# Mutations in a minibinder against lipoprotein NlpI

The target was lipoprotein NlpI from Marine Group I.

Target sequence: MSIDKGKSEGGEHDYSNDDELWALVDGFDDLPEDTSFEMAINYYDNALKIKPDHPVLLYRKGGFLCDADNYEEAIKIMDKILEIDSRYVDALFLKSKILSVIGKTEESKECKDRAEKMKEVLFCNQ

Starting binder sequence: ESYMDKRAEKLLKAIAEGESSESIARKLLKQFRGGESFELLKFLNEYFVKKGIMTEENVRTIVSAVLEGGDDIVEIVKKVIEEMLAR

In silico complex, binder last:
């Protein structure tokens, strides 16, 4: 049996055709306009029960954690995303911003440089 | 009909009905809240560049603004849509 296991090295995943994902994402818009950051985080925790460790859902949760000034937890989520897909350009940019906000300038720059390289790959592969 | 088709239909309908460039920009940004920049790039290419509505430069500007996450995202996207509509 020959099973190719080499594709997990941070290859870019195209989720455009994952209708179940997008149904969960669009379902967020059914929440009231005054939904708190905590209620938004809870929404995405429930979505993650349906699609465990999905990078898009993790990123959305991490974004609301960042909006709630919970930078430590937001970084942990960005790191979890990058463990799953090391070339996840959105997570690299957000992590860099968070690192800068909390004063970790050297780590922020390293993360930003990696993010910029992935951004150029994103545009070149079109 | 895919979810991306439905997203495109909403934006194209908003354009056809004469909604403001700001309203259209905000609809696009609500559909793509970040974390989906590859999907956003493919979406704009498929539904706007292929139809001659946007240029590749327009798409790069929008996707870069979303990735960088500055306070001026809405204004940047609004300006691209203004240019798009002026044609």
């Amino acid at each position: 049996m020959s099973i190719d296991k080499g594709k997990s090295e941070g290859g870019e995943h195209d989720y455009s055709n994952d209708d179940e994902l997008w149904a969960l994402v669009d379902g967020f818009d059914d929440l009231p306009e005054d939904t708190s950051f905590e209620m938004a985080i809870n929404y995405y925790d429930n979505a993650l029960k349906i699609k465990p460790d999905h990078p898009v859902l993790l990123y959305r949760k991490g974004g609301f954690l960042c909006d709630a000034d919970n930078y430590e937890e937001a970084i942990k989520i960005m790191d979890k995303i990058l463990e799953i897909d090391s070339r996840y350009v959105d997570a690299l940019f957000l992590k860099s911003k968070i690192l800068s906000v909390i004063g970790k300038t050297e780590e922020s720059k390293e993360c930003k440089d990696r993010a910029e390289k992935m951004k150029e790959v994103l545009f070149c592969n079109q | 009909e895919s979810y991306m088709d439905k997203r495109a239909e909403k934006l194209l309908k908003a354009i056809a009905e004469g909604e403001s460039s700001e309203s259209i920009a905000r609809k696009l940004l609500k559909q793509f809240r970040g974390g989906e920049s590859f999907e956003l790039l493919k979406f704009l290419n498929e539904y706007f560049v292929k139809k001659g509505i946007m240029t590749e430069e327009n798409v790069r500007t929008i996707v870069s603004a979303v990735l960088e996450g500055g306070d001026d995202i809405v204004e940047i996207v609004k300006k691209v849509i203004e240019e798009m509509l002026a044609r």

All structures and effects on binding described here were computed rather than measured.

## 1. Arg7 to Tyr

Changing Arg7 to Tyr, in the binder's first helix, improved the modelled interface. The arginine had rested on target Trp22 and formed a salt bridge with Asp26, whereas the tyrosine made no consistent target contact. Elsewhere, the backbone of binder Gln31 gained a hydrogen bond to target Arg60, while binder Tyr3 lost some packing. These contacts did not clearly explain the gain. The variant became the incumbent.

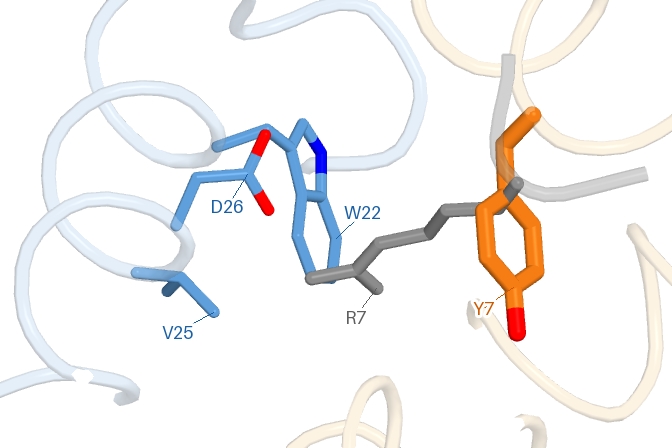
Arg7 to Tyr near target Trp22, Val25 and Asp26, with the old side chain in gray, the new one in orange and target residues in blue. Here and below, any dashes link polar atoms that lie close in one sampled model; some don't hold up in repeat predictions, and the text doesn't count them.

## 2. Gln31 to Ile and Gly69 to Ala

Together, Gln31 to Ile in helix 2 and Gly69 to Ala in a loop were predicted to boost binding. Both positions kept their backbone hydrogen bonds, to target Arg60 and Lys97 respectively. Binder Tyr7 now lay against target Trp22 and Tyr3 recovered its packing on Asp19 and Ala23, although binder Glu68 lost its salt bridge to target Lys119. Helix 1 may have seated better, but neither mutation could be credited alone. Both were carried forward with Tyr7 in the new incumbent.

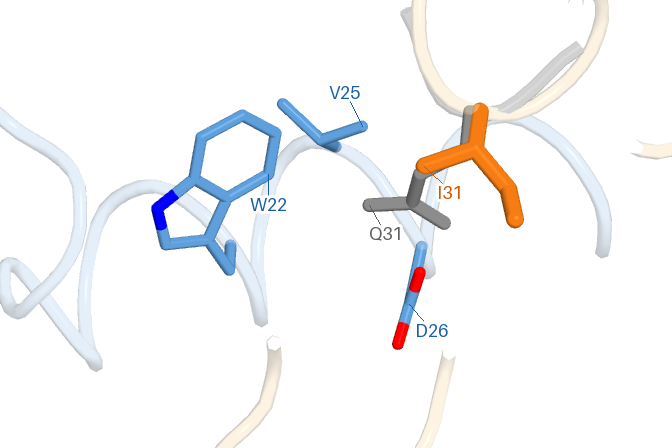
Gln31 to Ile, with target Trp22, Val25 and Asp26.

## 3. Tyr3 to Lys and Phe38 to Leu

Pairing Tyr3 to Lys in helix 1 with Phe38 to Leu in helix 3 left predicted binding about the same. The lysine kept the tyrosine's packing on target Asp19, Trp22 and Ala23, adding a salt bridge to Asp26 and a backbone hydrogen bond to Asp19. The leucine, like the phenylalanine, touched target Asp14 and Leu122. The added polar contacts brought no net benefit, and the incumbent stayed.

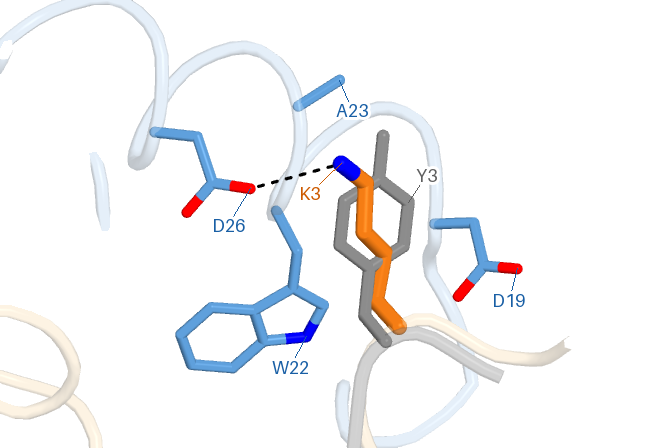
Tyr3 to Lys, with target Asp19, Trp22, Ala23 and Asp26.

## 4. Ala69 to Asp

The modelled interface was essentially unchanged by Ala69 to Asp. This loop position still bonded to target Lys97 through its backbone, and binder Glu68 gained a similar bond. The new carboxylate formed no salt bridge with that lysine, suggesting that the main chain mattered more here than the side chain.

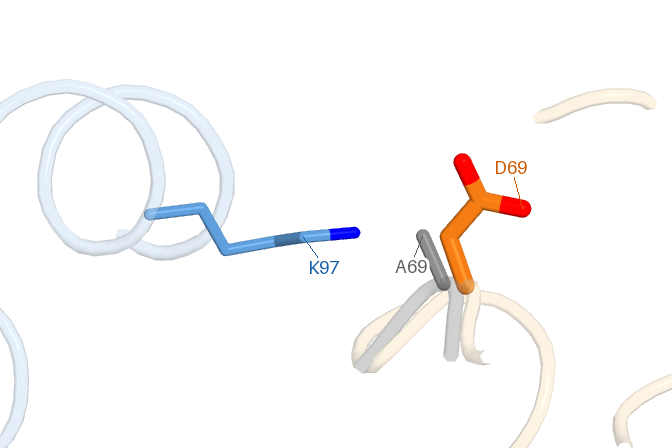
Ala69 to Asp, with target Lys97.

## 5. Phe38 to Leu

On its own, Phe38 to Leu gave a predicted binder comparable to the incumbent. Both side chains sat against target Asp14 and Leu122, and no other contact changed. An aliphatic group apparently covered this patch as well as an aromatic ring did.

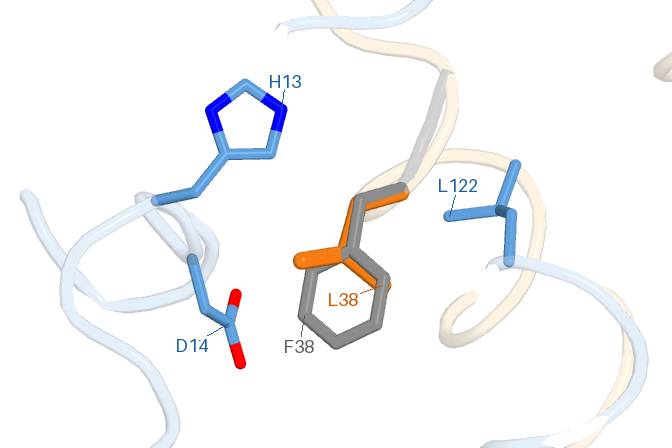
Phe38 to Leu, with target His13, Asp14 and Leu122.

## 6. Tyr3 to Lys

Tyr3 to Lys alone neither boosted nor diminished predicted binding appreciably. The lysine again lay along target Asp19, Trp22 and Ala23 and paired with Asp26. Its methylene groups could plausibly stand in for the ring, while an exposed salt bridge often barely repays the cost of displacing water.

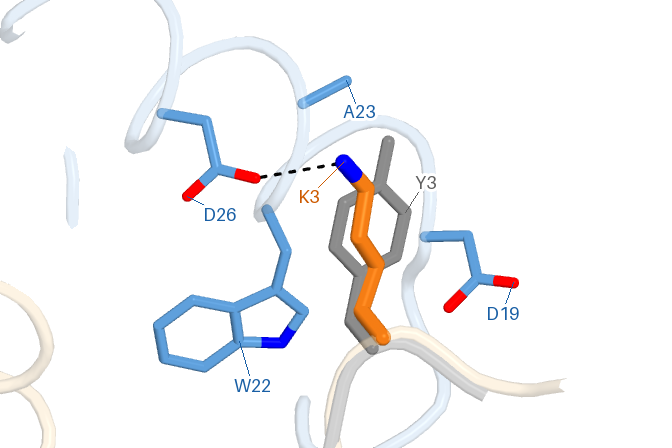
Tyr3 to Lys as a single mutation, with target Asp19, Trp22, Ala23 and Asp26.

## 7. Met4 to His and Arg60 to Lys

Combining Met4 to His in helix 1 with binder Arg60 to Lys in helix 4 produced a poorer predicted binder. The methionine had simply packed on target Trp22; the histidine contacted Trp22 and Ser16 and hydrogen-bonded to both. The lysine stayed on target Phe123 but lacked the arginine's salt bridge to Glu120. Binder Tyr7 also lost its hold on target Trp22 and Asp26. This variant alone could not show which mutation was responsible, and neither was kept.

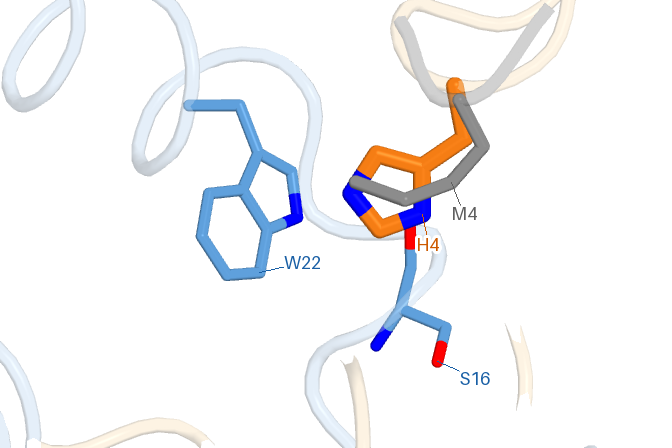
Met4 to His, with target Ser16 and Trp22.

## 8. Ile31 to Ala

With Ile31 to Ala, the modelled interface deteriorated sharply. The backbone hydrogen bond to target Arg60 survived, but binder Tyr7 came off target Trp22 and Tyr3 came off Asp19 and Ala23. Since the isoleucine side chain had made no steady target contact, its role was probably indirect, with its bulk helping to position helix 1.

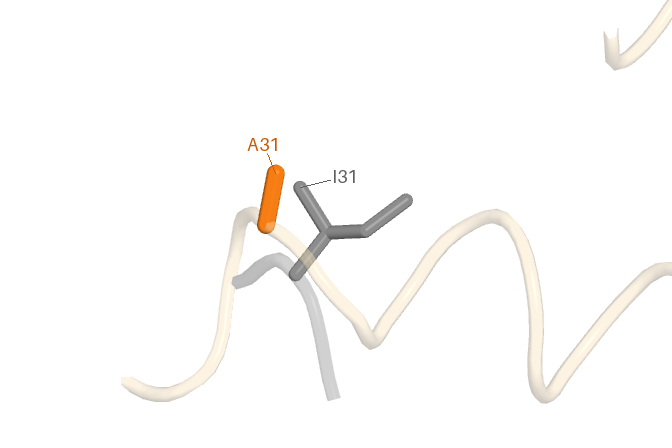
Ile31 to Ala, with no target residue near enough to be drawn.

## 9. Gly34 to Ile and Glu36 to Met

Two mutations in the loop before helix 3, Gly34 to Ile and Glu36 to Met, were predicted to diminish binding greatly. The isoleucine retained the glycine's backbone bond to target Arg60 and added packing on Tyr59 and Arg60. The methionine stayed on target Trp22 and reached Val56, but gave up the glutamate's salt bridge to Arg60 and backbone bond to Asp90. Binder Tyr3 and Tyr7 lost packing too. Lost polar anchors, a strained loop or both may have outweighed the new hydrophobic contacts.

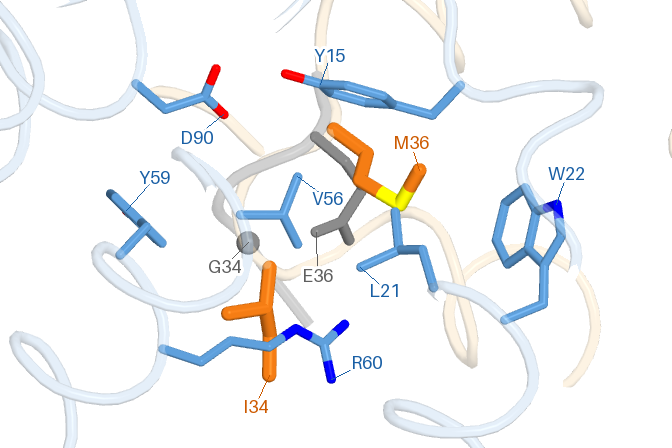
Glu36 to Met and Gly34 to Ile, with target residues including Trp22, Val56, Tyr59, Arg60 and Asp90.

## 10. Glu1 to Gln

Glu1 to Gln made no real difference to the modelled interface. Neither residue engaged the target steadily from the binder's N-terminus, so removing this charge probably had little to act on.

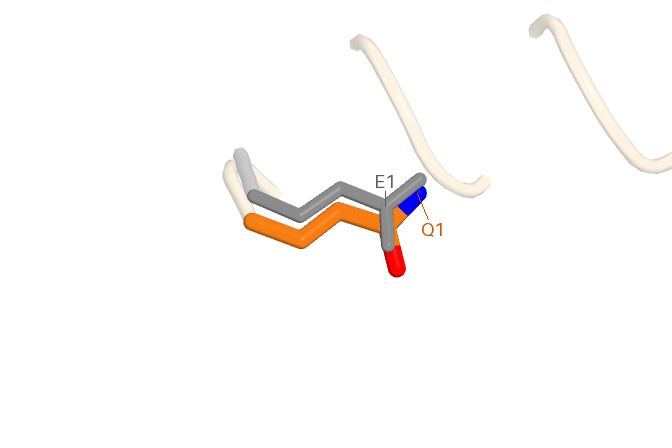
Glu1 to Gln, with no target residue within drawing range.

## 11. Arg60 to Lys

Predicted binding held level when binder Arg60 to Lys was tested alone. Packing on target Phe123 persisted, while the salt bridge to Glu120 disappeared and thus seemed dispensable. This pointed to His4, alone or in combination with the lysine, as the likely liability in variant 7. A polar ring may have suited target Trp22 less well than the flexible, nonpolar methionine.

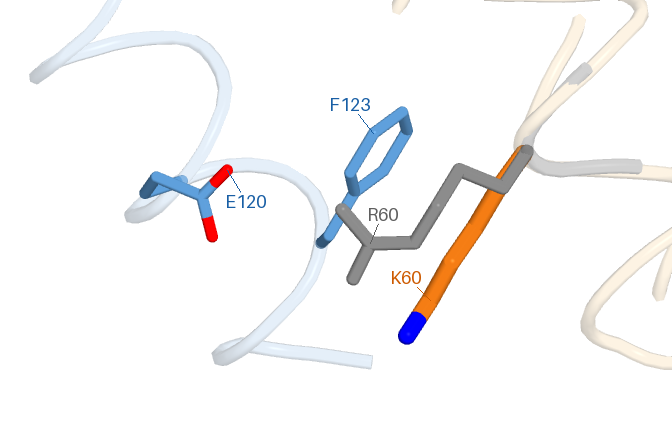
Binder Arg60 to Lys, with target Glu120 and Phe123.

## 12. Glu56 to Lys

The charge reversal Glu56 to Lys, in helix 4, yielded neither a better nor a poorer predicted binder. The glutamate had no stable target partner, and the lysine only grazed target Gln126. Binder Ile31 lost its backbone bond to target Arg60 while Met4 and Phe38 gained some packing, with no net effect. Position 56 appeared to be peripheral.

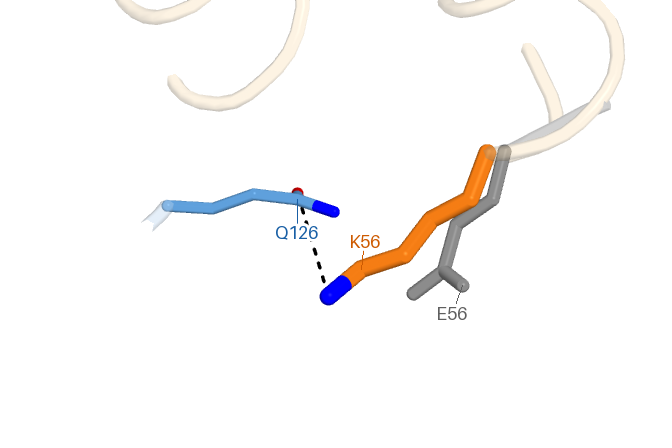
Glu56 to Lys, with target Gln126.

## 13. Phe38 to Leu and Arg60 to Lys

Phe38 to Leu together with binder Arg60 to Lys left the modelled interface about as good as the incumbent's. The leucine maintained contact with target Asp14 and Leu122, and the lysine with Phe123 but not Glu120. The backbones of binder Gly34 and Glu36 lost their bonds to target Arg60 and Asp90, respectively. Even so, two individually tolerated mutations remained tolerated as a pair.

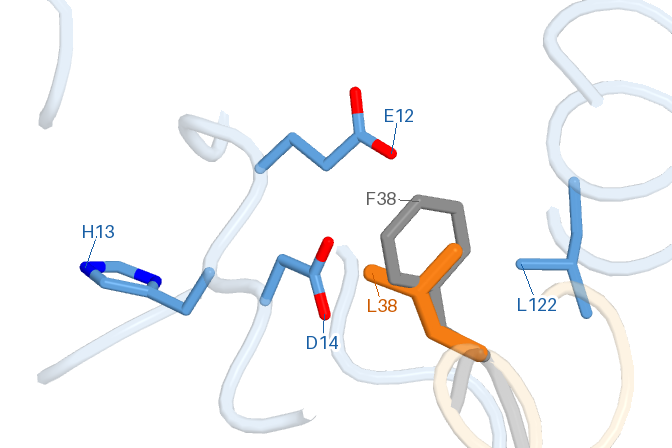
Phe38 to Leu, with target Glu12, His13, Asp14 and Leu122.

## 14. Tyr3 to His

Tyr3 to His had little effect on predicted binding. The smaller ring still touched target Asp19 and Trp22, and it traded contact with Ala23 for a hydrogen bond to Asp19. With tyrosine, lysine and histidine performing alike, position 3 looked permissive, at least for side chains that offered both packing surface and a polar group.

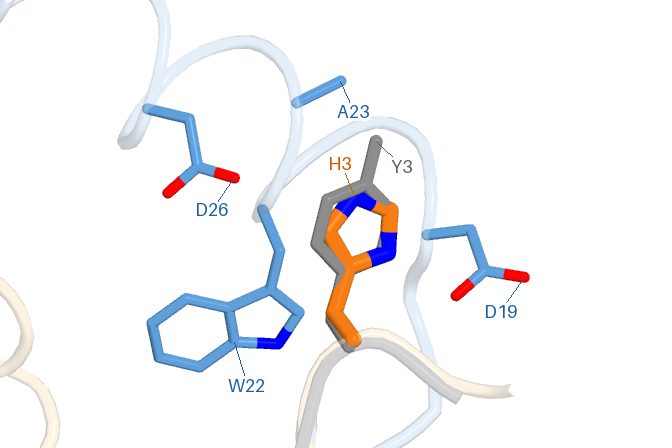
Tyr3 to His, with target Asp19, Trp22, Ala23 and Asp26.

## 15. Tyr7 to Arg

The reversion Tyr7 to Arg was predicted to diminish binding. In the incumbent, the tyrosine packed on target Trp22 and Asp26 and hydrogen-bonded to the latter; the arginine offered only a salt bridge to Asp26. Binder Lys30, Ile31 and Phe32 each lost a target contact as well. The result agreed with variant 1 and suggested that an aromatic ring served this site better than a complementary charge.

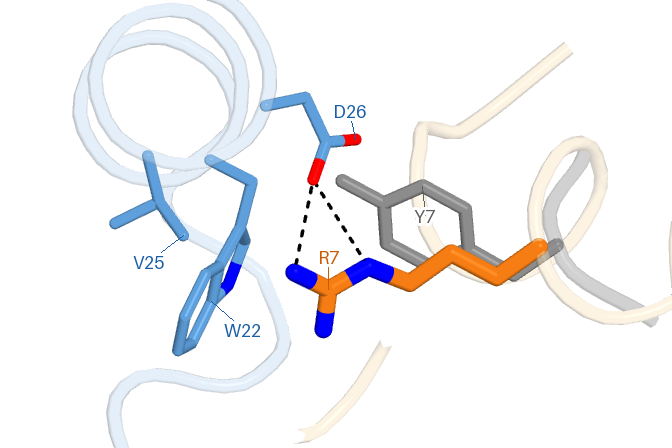
Tyr7 to Arg, with target Trp22, Val25 and Asp26.

## 16. Arg33 to Phe

The modelled interface deteriorated with Arg33 to Phe, in the loop after helix 2. Despite lying near the like charge of target Arg60, the arginine had packed on that residue and Phe28 and formed a salt bridge with Asp29. The phenylalanine merely brushed Arg60, and binder Tyr7 lost contacts. New salt bridges from binder Lys30 did not compensate. The site seemed to need arginine's reach and charge.

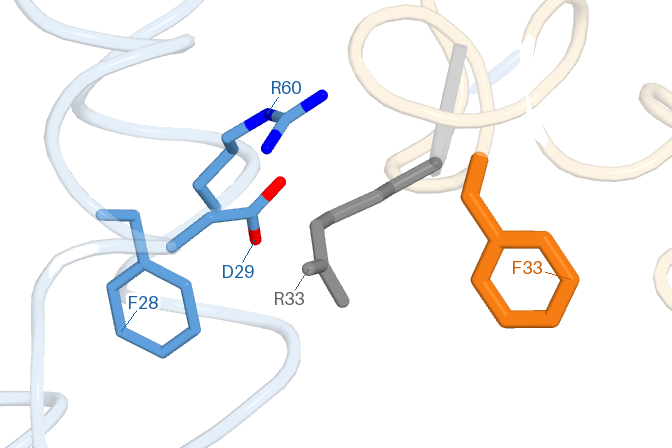
Arg33 to Phe, with target Phe28, Asp29 and Arg60.

## 17. Ser37 to Asn

Ser37 to Asn, at the start of helix 3, made a much poorer predicted binder. The serine had hydrogen-bonded to target Asp90 through both its backbone and its hydroxyl. The asparagine touched Asp90 and kept a side-chain bond, but lost the backbone one. Its extra bulk may have pushed the main chain away, a shift that would also fit binder Tyr7 losing contact with target Trp22.

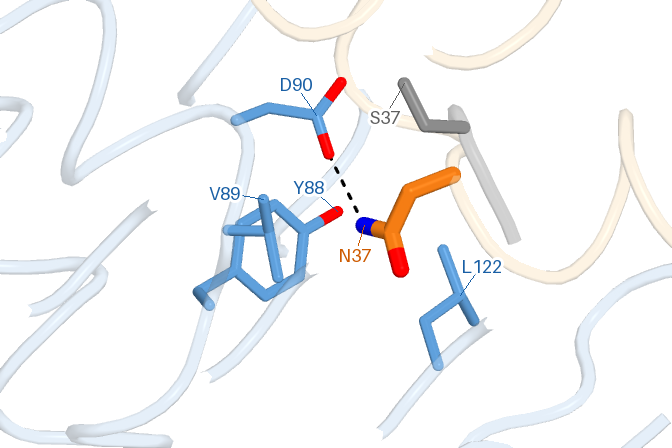
Ser37 to Asn, with target Tyr88, Val89, Asp90 and Leu122.

## 18. Gly34 to Asp

Mutating Gly34 to Asp was predicted to diminish binding. The aspartate leaned on target Tyr59, lost the glycine's backbone bond to target Arg60 and formed no salt bridge in its place. Binder Ile31 and Glu36 also lost backbone bonds to the target. Consistent with variant 9, the loop may have depended on a conformation most accessible to glycine.

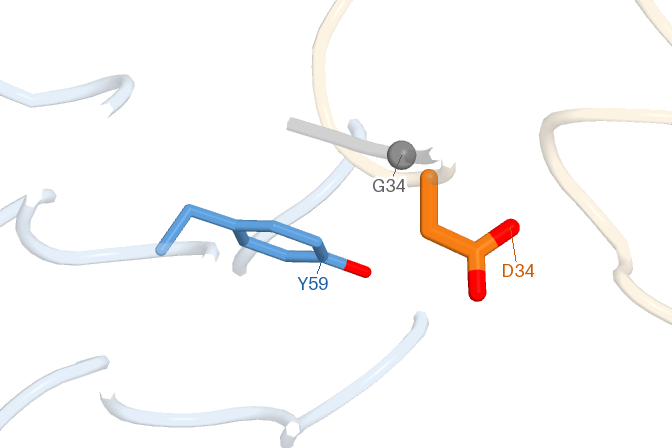
Gly34 to Asp, with target Tyr59.

## The best design and what the target favored

The best design was variant 2, carrying Arg7 to Tyr, Gln31 to Ile and Gly69 to Ala. It was a far better predicted binder than the starting design, and its interface was modelled with confidence.

Final binder sequence: ESYMDKYAEKLLKAIAEGESSESIARKLLKIFRGGESFELLKFLNEYFVKKGIMTEENVRTIVSAVLEAGDDIVEIVKKVIEEMLAR

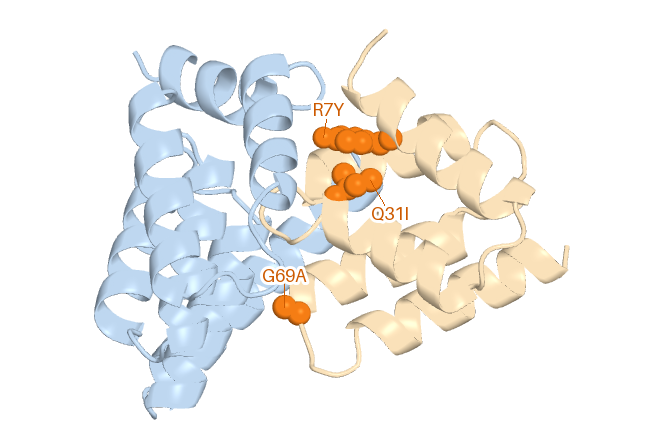
The final complex, with the target in pale blue, the binder in pale orange and the side chains that differ from the start as orange spheres.

Around target Trp22 and Asp26, the predictions favored tyrosine over arginine at binder position 7 and a bulky isoleucine over alanine at 31. Methionine appeared safer than histidine at 4.

They also favored keeping the loop into helix 3 intact: Arg33 to reach target Asp29, glycine at 34 beside target Arg60, and a small serine at 37 to bond doubly with target Asp90. Glu36, paired with target Arg60, seemed worth retaining, though it was never mutated alone. Larger side chains at 34 and 37 and an aromatic replacement at 33 were the changes to avoid there.

Binder Leu41, Val63 and Leu67 supplied nonpolar packing around target Phe93, Leu122 and Phe123, but went untested. Position 38 accepted either phenylalanine or leucine, and positions 1, 3, 56, 60 and 69 tolerated the mutations tried singly, without gain. Overall, the predictions favored preserving the loop's fit and the packing on target Trp22 over adding salt bridges at the edges.